# Designing a minibinder against ferrous iron uptake system protein A

The target was ferrous iron uptake system protein A from Flavobacteriales, or possibly one domain of it.

Target sequence: MTLTVNKMKRGEKYLIKEVNTEMLPIKLLELGCLPGNEIKLVEIAPLGDPFYLIINDIHLAIRKEMGQYIEIEPCKSTTNE

Starting binder: SEEIIKLIIQAWAAKRRGDFKEFEKILDEALKVIKEKNIKLTEEEIKKMLKELEENDFIVFPPKN

Computed backbone of the complex, before any changes:
């Protein structure tokens, strides 16, 4: 029921809804891995780990284990998407 | 460049599953792309990125030129 980074579709953009700040590195939080920011999945490596993501124009890879702590939601377009 | 980043994560995944032949192939491909696109990124820097991802479970790629 909860949609996390691990369930993103490749190439699609989402909004970060909630993050588990106790489980995520502080560096990610400082980069903008926080509620309200955009997140896009660019690519998933073979076997599903790691994930190549873009958060607010920052390119990063995270391990699948870490993705479960980042809850996302579909982008509500300010108009359409 | 997204192409190099995609190759780096693919190389990491190959290494993690023990497919060292595929790892070396992907690493060679990444170095070829770096040379073709005149990207200032060395093999040692790529290996450091792979180690950082392994140790920290994430890595931030520099804004690139």
């Amino acid at each position: 029921m909860t949609l996390t980074v691990n369930k993103m579709k490749r190439g699609e953009k989402y909004l970060i809804k909630e993050v588990n700040t106790e489980m995520l590195p502080i560096k990610l939080l400082e980069l903008g891995c926080l509620p309200g920011n955009e997140i896009k999945l660019v690519e998933i490596a073979p076997l599903g780990d790691p994930f190549y993501l873009i958060i607010n124009d920052i390119h990063l890879a995270i391990r699948k284990e870490m993705g479960q702590y980042i809850e996302i939601e579909p982008c509500k377009s300010t108009t359409n998407e | 460049s997204e192409e190099i980043i995609k190759l780096i994560i693919q190389a990491w995944a190959a290494k993690r599953r023990g497919d060292f032949k595929e790892f070396e192939k992907i690493l060679d491909e990444a170095l070829k792309v770096i040379k073709e696109k005149n990207i200032k990124l060395t093999e040692e820097e790529i290996k450091k990125m792979l180690k950082e991802l392994e140790e920290n479970d994430f890595i931030v790629f520099p804004p690139k030129n």

All structures and effects on binding described here were computed, and none was measured.

## Mutant 1

Changing Ile5 to Met in the binder's first helix, with Phe58 to Leu and Val60 to Tyr in its strand, gave a mutant predicted to bind worse than the starting design, which remained the reference. Phe58 had nestled among the target's Pro25, Lys27, Leu28, Ile62 and Met66. The smaller Leu lost Pro25, Ile62 and Met66, probably underfilling this mostly nonpolar patch. Met5 and Tyr60 both reached target Leu60, but binder Phe61 lost its side-chain contacts.

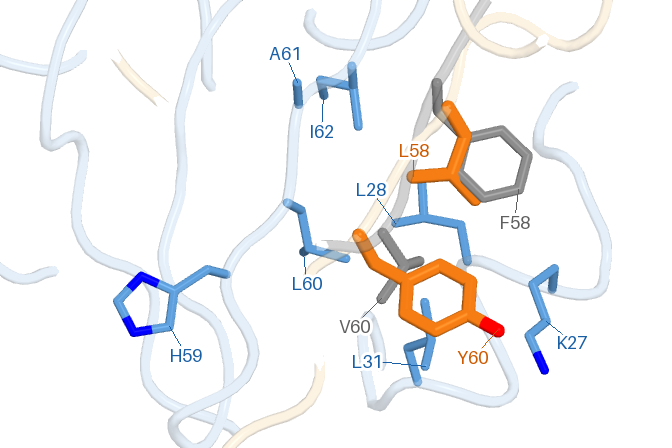
Phe58 to Leu and Val60 to Tyr near target Lys27, Leu28 and Leu31, with old side chains gray, new ones orange and target residues blue. In every panel, a dashed line is a polar contact in that particular model; a bond that most other predictions lack is treated as absent in the text.

## Mutant 2

With Ile5 to Val, Phe58 to Asp and Phe61 to Leu, the binder was predicted to bind far worse. It could not be placed reliably on the target, so its contacts are unknown. A plausible cause is Asp58, since burying a charge in a nonpolar patch is costly.

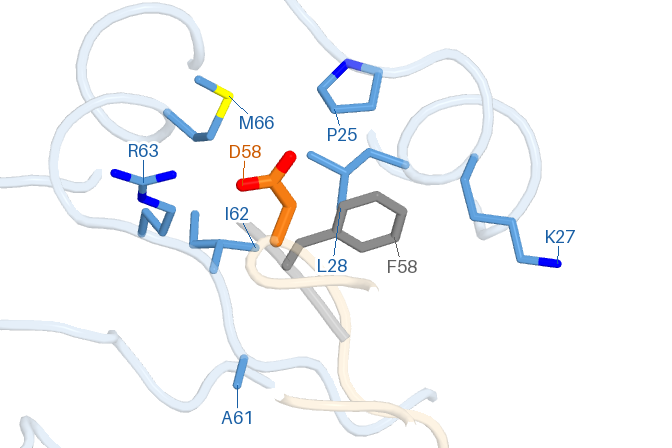
Phe58 to Asp, with target Pro25, Lys27, Leu28, Ile62 and Met66.

## Mutant 3

Two first-helix mutations, Glu2 to Ala and Arg16 to Asn, made predicted binding much worse. Ala2 gave up the contact with target Tyr52, and binder Lys6 lost that ring too, though it gained a salt bridge to target Glu43. Asn16 removed a likely repulsion from target Arg63 but hardly reached it. The loss of contact around Tyr52 may have outweighed that relief.

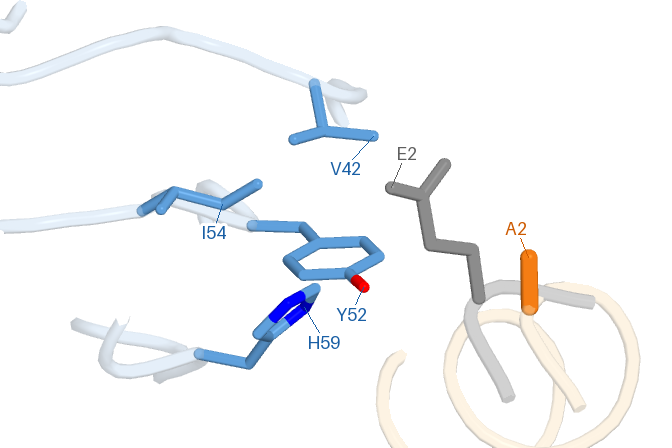
Glu2 to Ala beside target Val42, Tyr52, Ile54 and His59.

## Mutant 4

Gln10 to Lys and Arg17 to Leu, both in the first helix, left predicted binding about the same. The old side chains had only grazed a target loop, whereas Lys10 rested on its Pro46 and Leu17 on its Leu47. These peripheral contacts apparently added little, and neither mutation was kept.

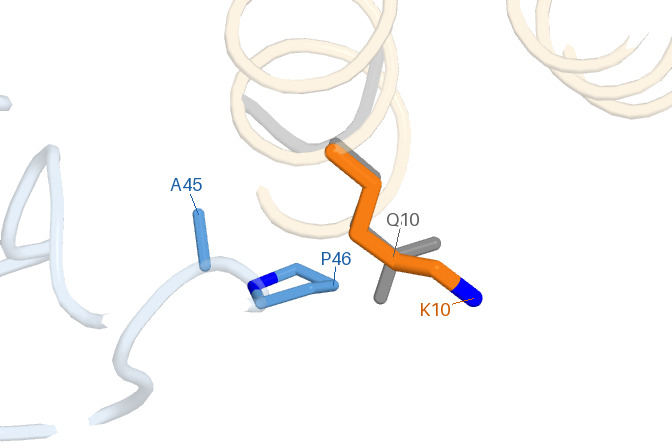
Gln10 to Lys near target Ala45 and Pro46.

## Mutant 5

The binder carrying Glu2 to Ala and Ile9 to Gln was predicted to bind far worse, and no dependable complex emerged. Ile9, in the first helix, had lain against target Glu43, Ala45 and Pro50, where a polar amide would probably be poorly satisfied. Ala2 was also in mutant 3, however, so Gln9 cannot take the blame alone.

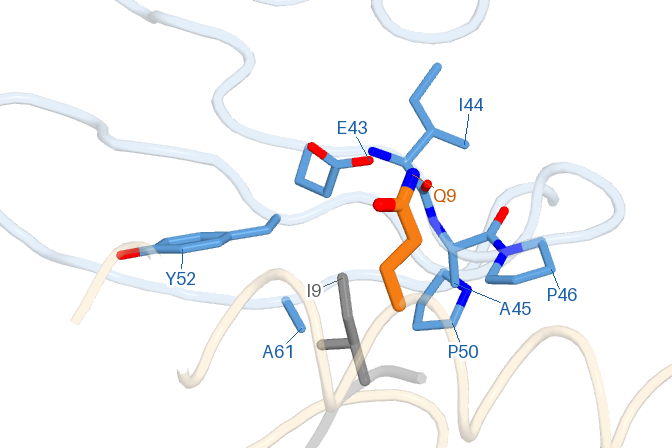
Ile9 to Gln, laid onto the reference's pose, with target Glu43, Ala45, Pro50 and Tyr52.

## Mutant 6

Gln10 to Tyr, with Pro63 to Leu in the binder's tail, was predicted to bind better and became the reference. Where Gln had just brushed target Pro46, Tyr10 covered Glu43, Ala45 and Pro46 and hydrogen-bonded to Glu43. A ring with a hydroxyl suits such a mix of nonpolar surface and carboxylate. Leu63 met target His59, whereas Pro had made no lasting contact, so either mutation could have contributed.

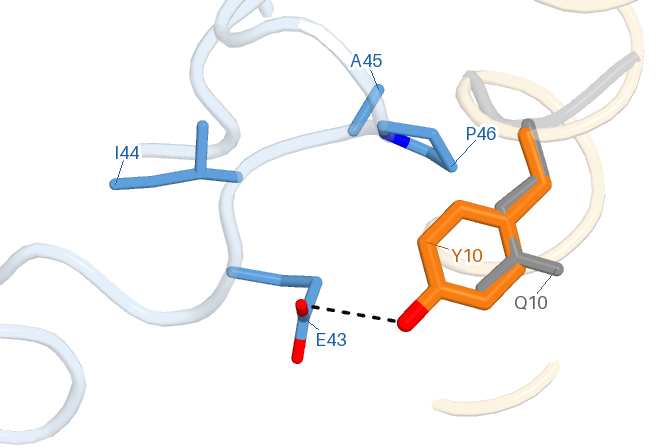
Gln10 to Tyr beside target Glu43, Ile44, Ala45 and Pro46.

## Mutant 7

After Glu2 to Leu, Trp12 to Gln and Arg17 to Ser, all in the first helix, predicted binding was far worse. Leu2 added target Val42 to its Tyr52 contact, and Ser17 stayed marginal. Trp12 had covered target Asp49, Pro50 and Arg63, but Gln only skimmed Pro50, and Leu53 in the binder's third helix lost Pro50 and Arg63. Removing the ring probably loosened this cluster.

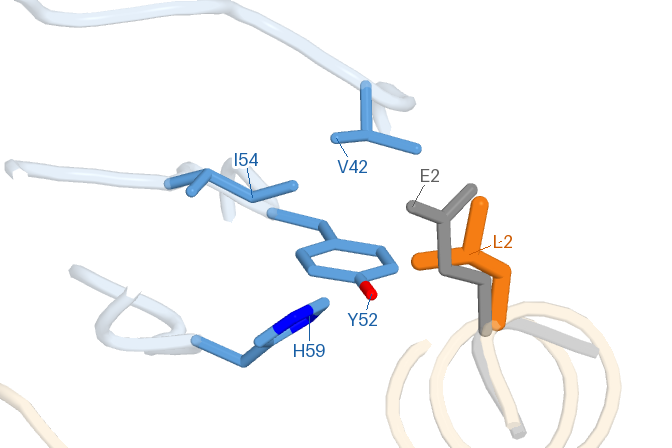
Glu2 to Leu near target Val42, Tyr52, Ile54 and His59.

## Mutant 8

Glu2 to His, Trp12 to Phe and Arg16 to Glu together were predicted to bind better, and all were carried forward. His2 touched target Val42 as well as Tyr52. Phe12 gave up Asp49 but kept a ring against Pro50 and Arg63. Glu16 replaced the like-charge pairing with target Arg63 by a salt bridge, an attractive explanation, although no mutant isolated it.

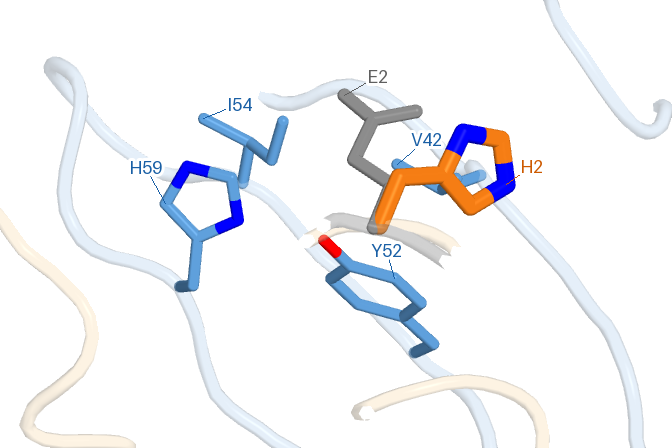
Glu2 to His among target Val42, Tyr52, Ile54 and His59.

## Mutant 9

Ala13 to Arg in the first helix and Phe61 to Met in the strand yielded a binder predicted to bind worse. Ala13 had made only faint contacts. Arg13 formed a salt bridge with target Asp49 and a hydrogen bond to the Pro46 backbone, but came close to target Arg63, which lost its salt bridge to binder Asp57. The added charge may have upset this network. Met61 also lost target Leu60.

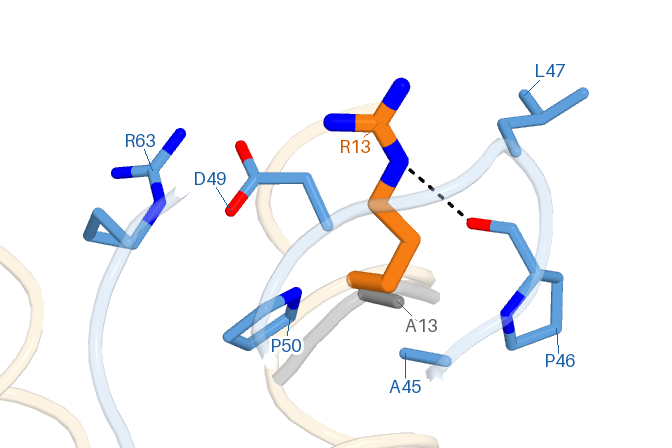
Ala13 to Arg near target Pro46, Leu47, Asp49 and Arg63.

## Mutant 10

The combination of Tyr10 to Met, Ala13 to Phe and Phe58 to Tyr was predicted to bind much worse. Met10 retained none of the tyrosine's contacts. Phe13 spread over the target from Ala45 to Pro50, while binder Ile9 lost Glu43 and Ala45, suggesting that the bulk displaced the helix. Tyr58 kept most of its patch, losing Lys27.

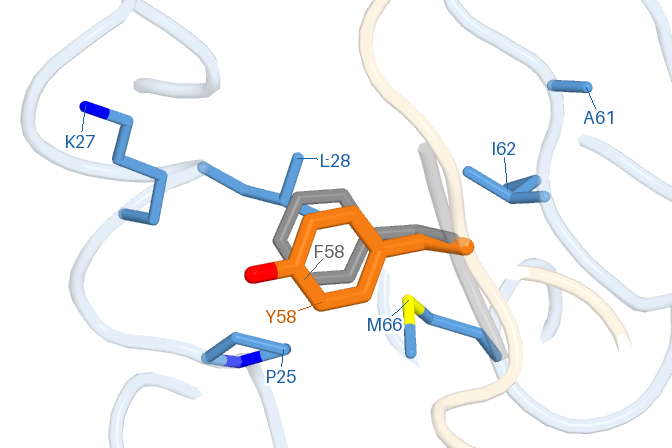
Phe58 to Tyr, with target Pro25, Lys27, Leu28, Ile62 and Met66.

## Mutant 11

With Ile59 to Met and Phe61 to Met in the strand, predicted binding was worse. The backbone hydrogen bonds to target Ala61 and His59, which paired the two proteins' strands, survived. Met59 gained side-chain contact with Ala61, but Met61 lost Leu60 and Ala61. In these surroundings, the flexible chain seemed to fill the space less well than the ring.

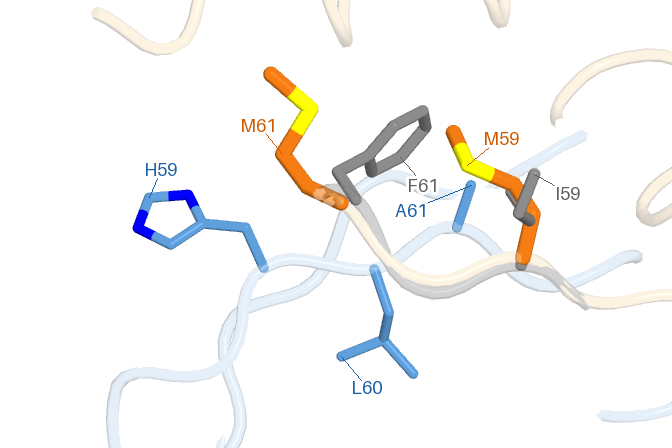
Ile59 to Met and Phe61 to Met opposite target His59, Leu60 and Ala61.

## Mutant 12

Ile9 to Glu, Phe12 to Tyr and Arg17 to Tyr produced a mutant predicted to bind far worse. The binder shifted on the target. Tyr12 preserved the ring's contacts and Tyr17 found no stable partner, while Glu9 kept only target Ala45. A carboxylate probably suited this largely nonpolar site poorly, especially near target Glu43.

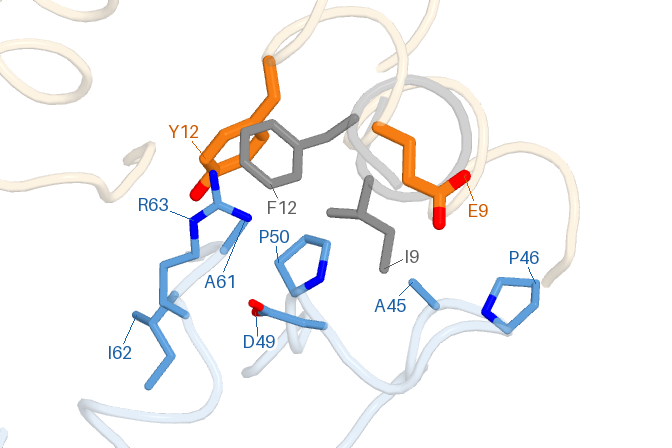
Ile9 to Glu and Phe12 to Tyr near target Ala45, Pro50 and Arg63.

## Mutant 13

Ile5 to Gly and Arg17 to Gln were predicted to improve binding, making this mutant the reference. Ile5 had lain on target Tyr52 and His59, while Gly scarcely touched Tyr52. Binder Lys6 and Phe61 now reached that tyrosine, and Ile9 reached target Ile44. Although glycine usually destabilizes helices, removing the side chain may have let its neighbors settle closer. Gln17 also made firmer contact with target Leu47, so the credit cannot be assigned.

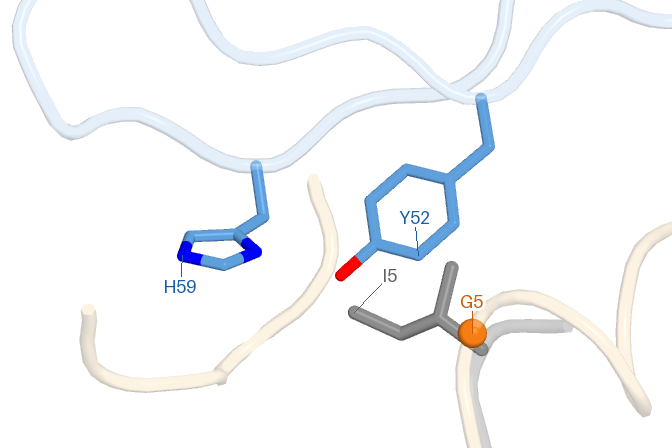
Ile5 to Gly beside target Tyr52 and His59.

## Mutant 14

The binder with Gln17 to Trp and Val60 to Trp was predicted to bind worse. Trp17 kept the contact with target Leu47, and Trp60 pressed against target Leu31 and Ile58, which Val had only grazed. The contacts do not explain the decline.

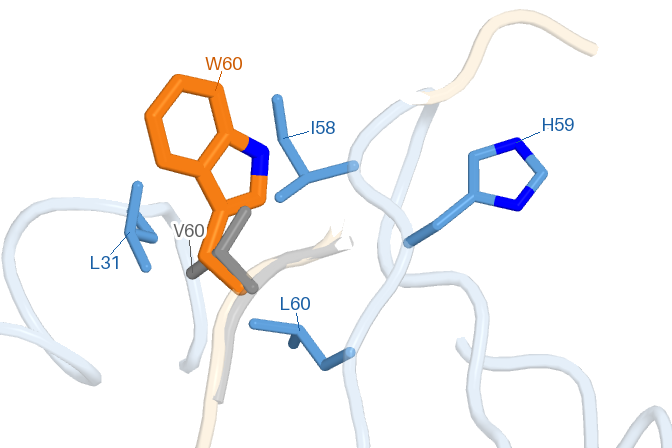
Val60 to Trp near target Leu31, Ile58, His59 and Leu60.

## Mutant 15

Ile9 to Leu and Phe61 to Leu made essentially no difference to predicted binding, and the reference stood. Leu9 kept the isoleucine's partners and added target Phe51, while Leu61 preserved the ring's contacts and the strand pairing. Both sites apparently tolerated another nonpolar shape.

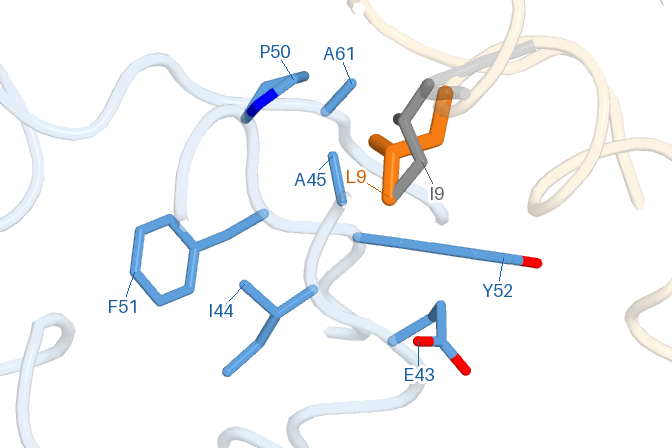
Ile9 to Leu among target Glu43, Ile44, Ala45, Pro50, Phe51 and Tyr52.

## Mutant 16

Pairing Ile9 to Leu with Tyr10 to Lys made predicted binding far worse. Lys10 lost the tyrosine's hydrogen bond to target Glu43 and only brushed Pro46, and Leu9 lost Glu43 and Ile44. Binder Glu16 and Asp57 no longer formed salt bridges with target Arg63. Since Leu9 was tolerated in mutant 15, losing Tyr10 was the likelier cause.

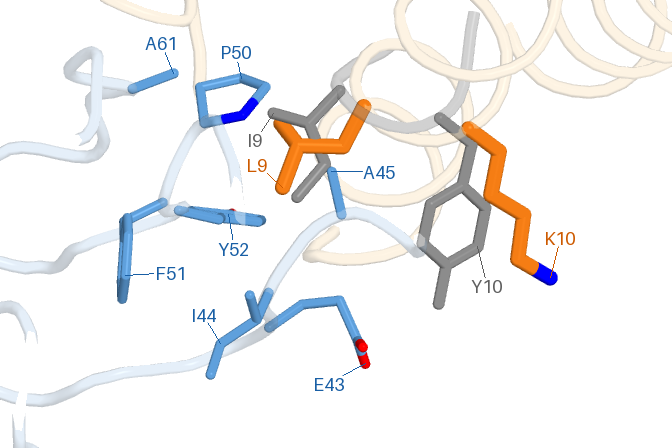
Ile9 to Leu and Tyr10 to Lys, with target Glu43, Ile44, Ala45 and Pro50.

## Mutant 17

Lys32 to Arg in the second helix, with Ile59 to Tyr in the strand, was predicted to bind worse. Neither residue at position 32 engaged the target. Tyr59 kept the backbone hydrogen bond to target Ala61 but lost the side-chain contact, so its rigid ring may have fitted less well.

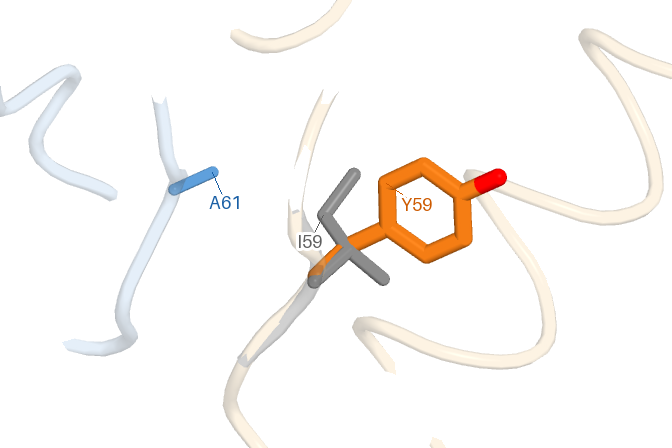
Ile59 to Tyr opposite target Ala61.

## Mutant 18

Ile59 to Met and Phe61 to Met, now on the reference containing Gly5 and Gln17, were predicted to bind better and were kept. Met59 maintained the contact with target Ala61. Met61 lost Ala61 but, unlike in mutant 11, held Tyr52 and Leu60 as well as His59. Binder Leu53 gained target Ile62, though binder Asp57 lost its salt bridge. The same pair had thus given opposite outcomes, perhaps because Gly5 left room for Met61 beside Tyr52.

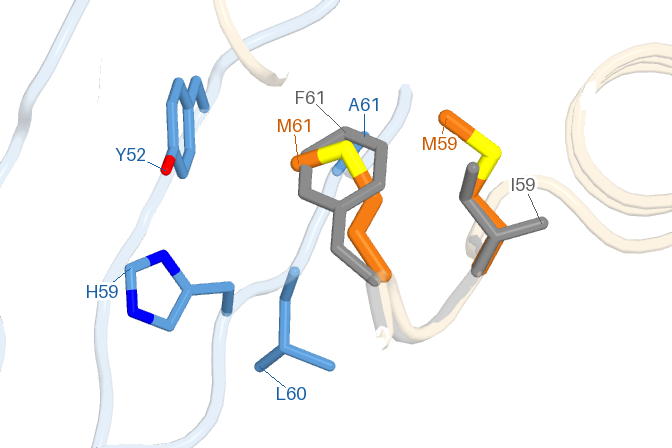
Ile59 to Met and Phe61 to Met with target Tyr52, His59, Leu60 and Ala61.

## Mutant 19

His2 to Tyr, with Asn65 to Asp at the binder's C-terminus, left predicted binding about level, and neither was kept. Tyr2 retained target Val42 and Ile54, added Tyr52 and His59, and hydrogen-bonded to Lys40. Asp65 kept its hydrogen bond to target His59, but faced target Asp57 with a like charge where Asn had hydrogen-bonded. Gain and penalty may have cancelled.

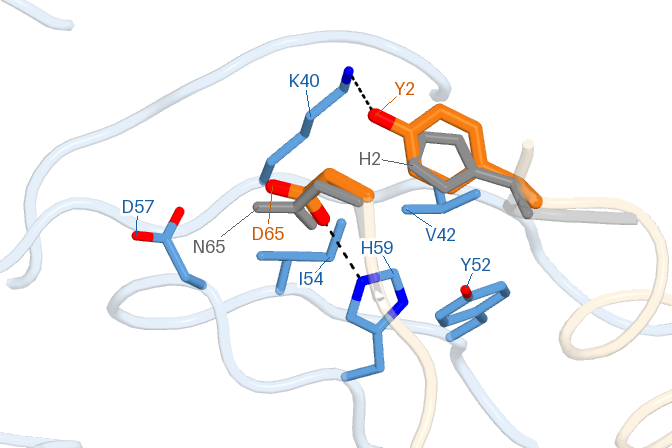
His2 to Tyr and Asn65 to Asp near target Lys40, Val42, Tyr52, Ile54, Asp57 and His59.

## What the predictions favor

The best design was mutant 18, predicted to bind far better than the start, with a confidently modelled interface. It had acquired His2, Gly5, Tyr10, Phe12, Glu16, Gln17, Met59, Met61 and Leu63.

Final binder: SHEIGKLIIYAFAAKEQGDFKEFEKILDEALKVIKEKNIKLTEEEIKKMLKELEENDFMVMPLKN

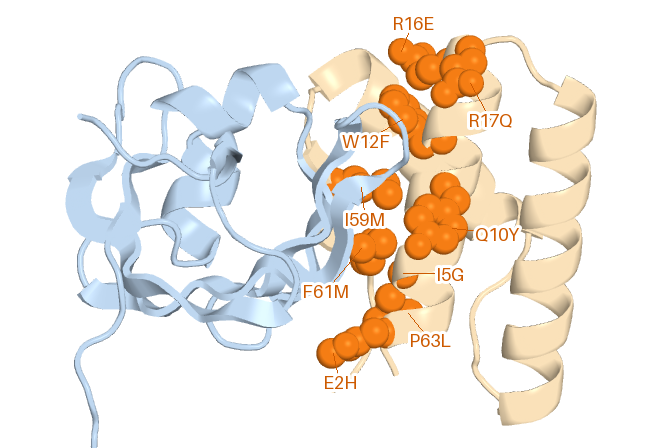
The whole final complex, with the target pale blue, the binder pale orange and side chains that differ from the start as orange spheres.

Because the mutations came in groups, these preferences are inferences. Along the binder's first helix, the predictions favor Ile or Leu at 9 against target Ala45, Pro50 and Tyr52, and Tyr at 10 over Glu43 and Pro46. They favor an aromatic ring at 12 against Pro50 and Arg63, with Glu at 16 to complement that arginine. Position 2 suits a ring such as His near target Val42, while 5 and 13 do best small.

In the binder's strand, they favor backbone pairing with target His59 and Ala61, Phe at 58 in the patch around Leu28 and Met66, and Val at 60. Nonpolar side chains suit 59 and 61, with the Met pair favored only once Gly5 and Gln17 were present. Leu53 before the strand and Leu63 after it extend the nonpolar contact.

The changes to avoid are polar or charged residues at 9 and 58, loss of the rings at 10 and 12, Ala at 2, bulk at 13 and 60, and positive charge beside target Arg63.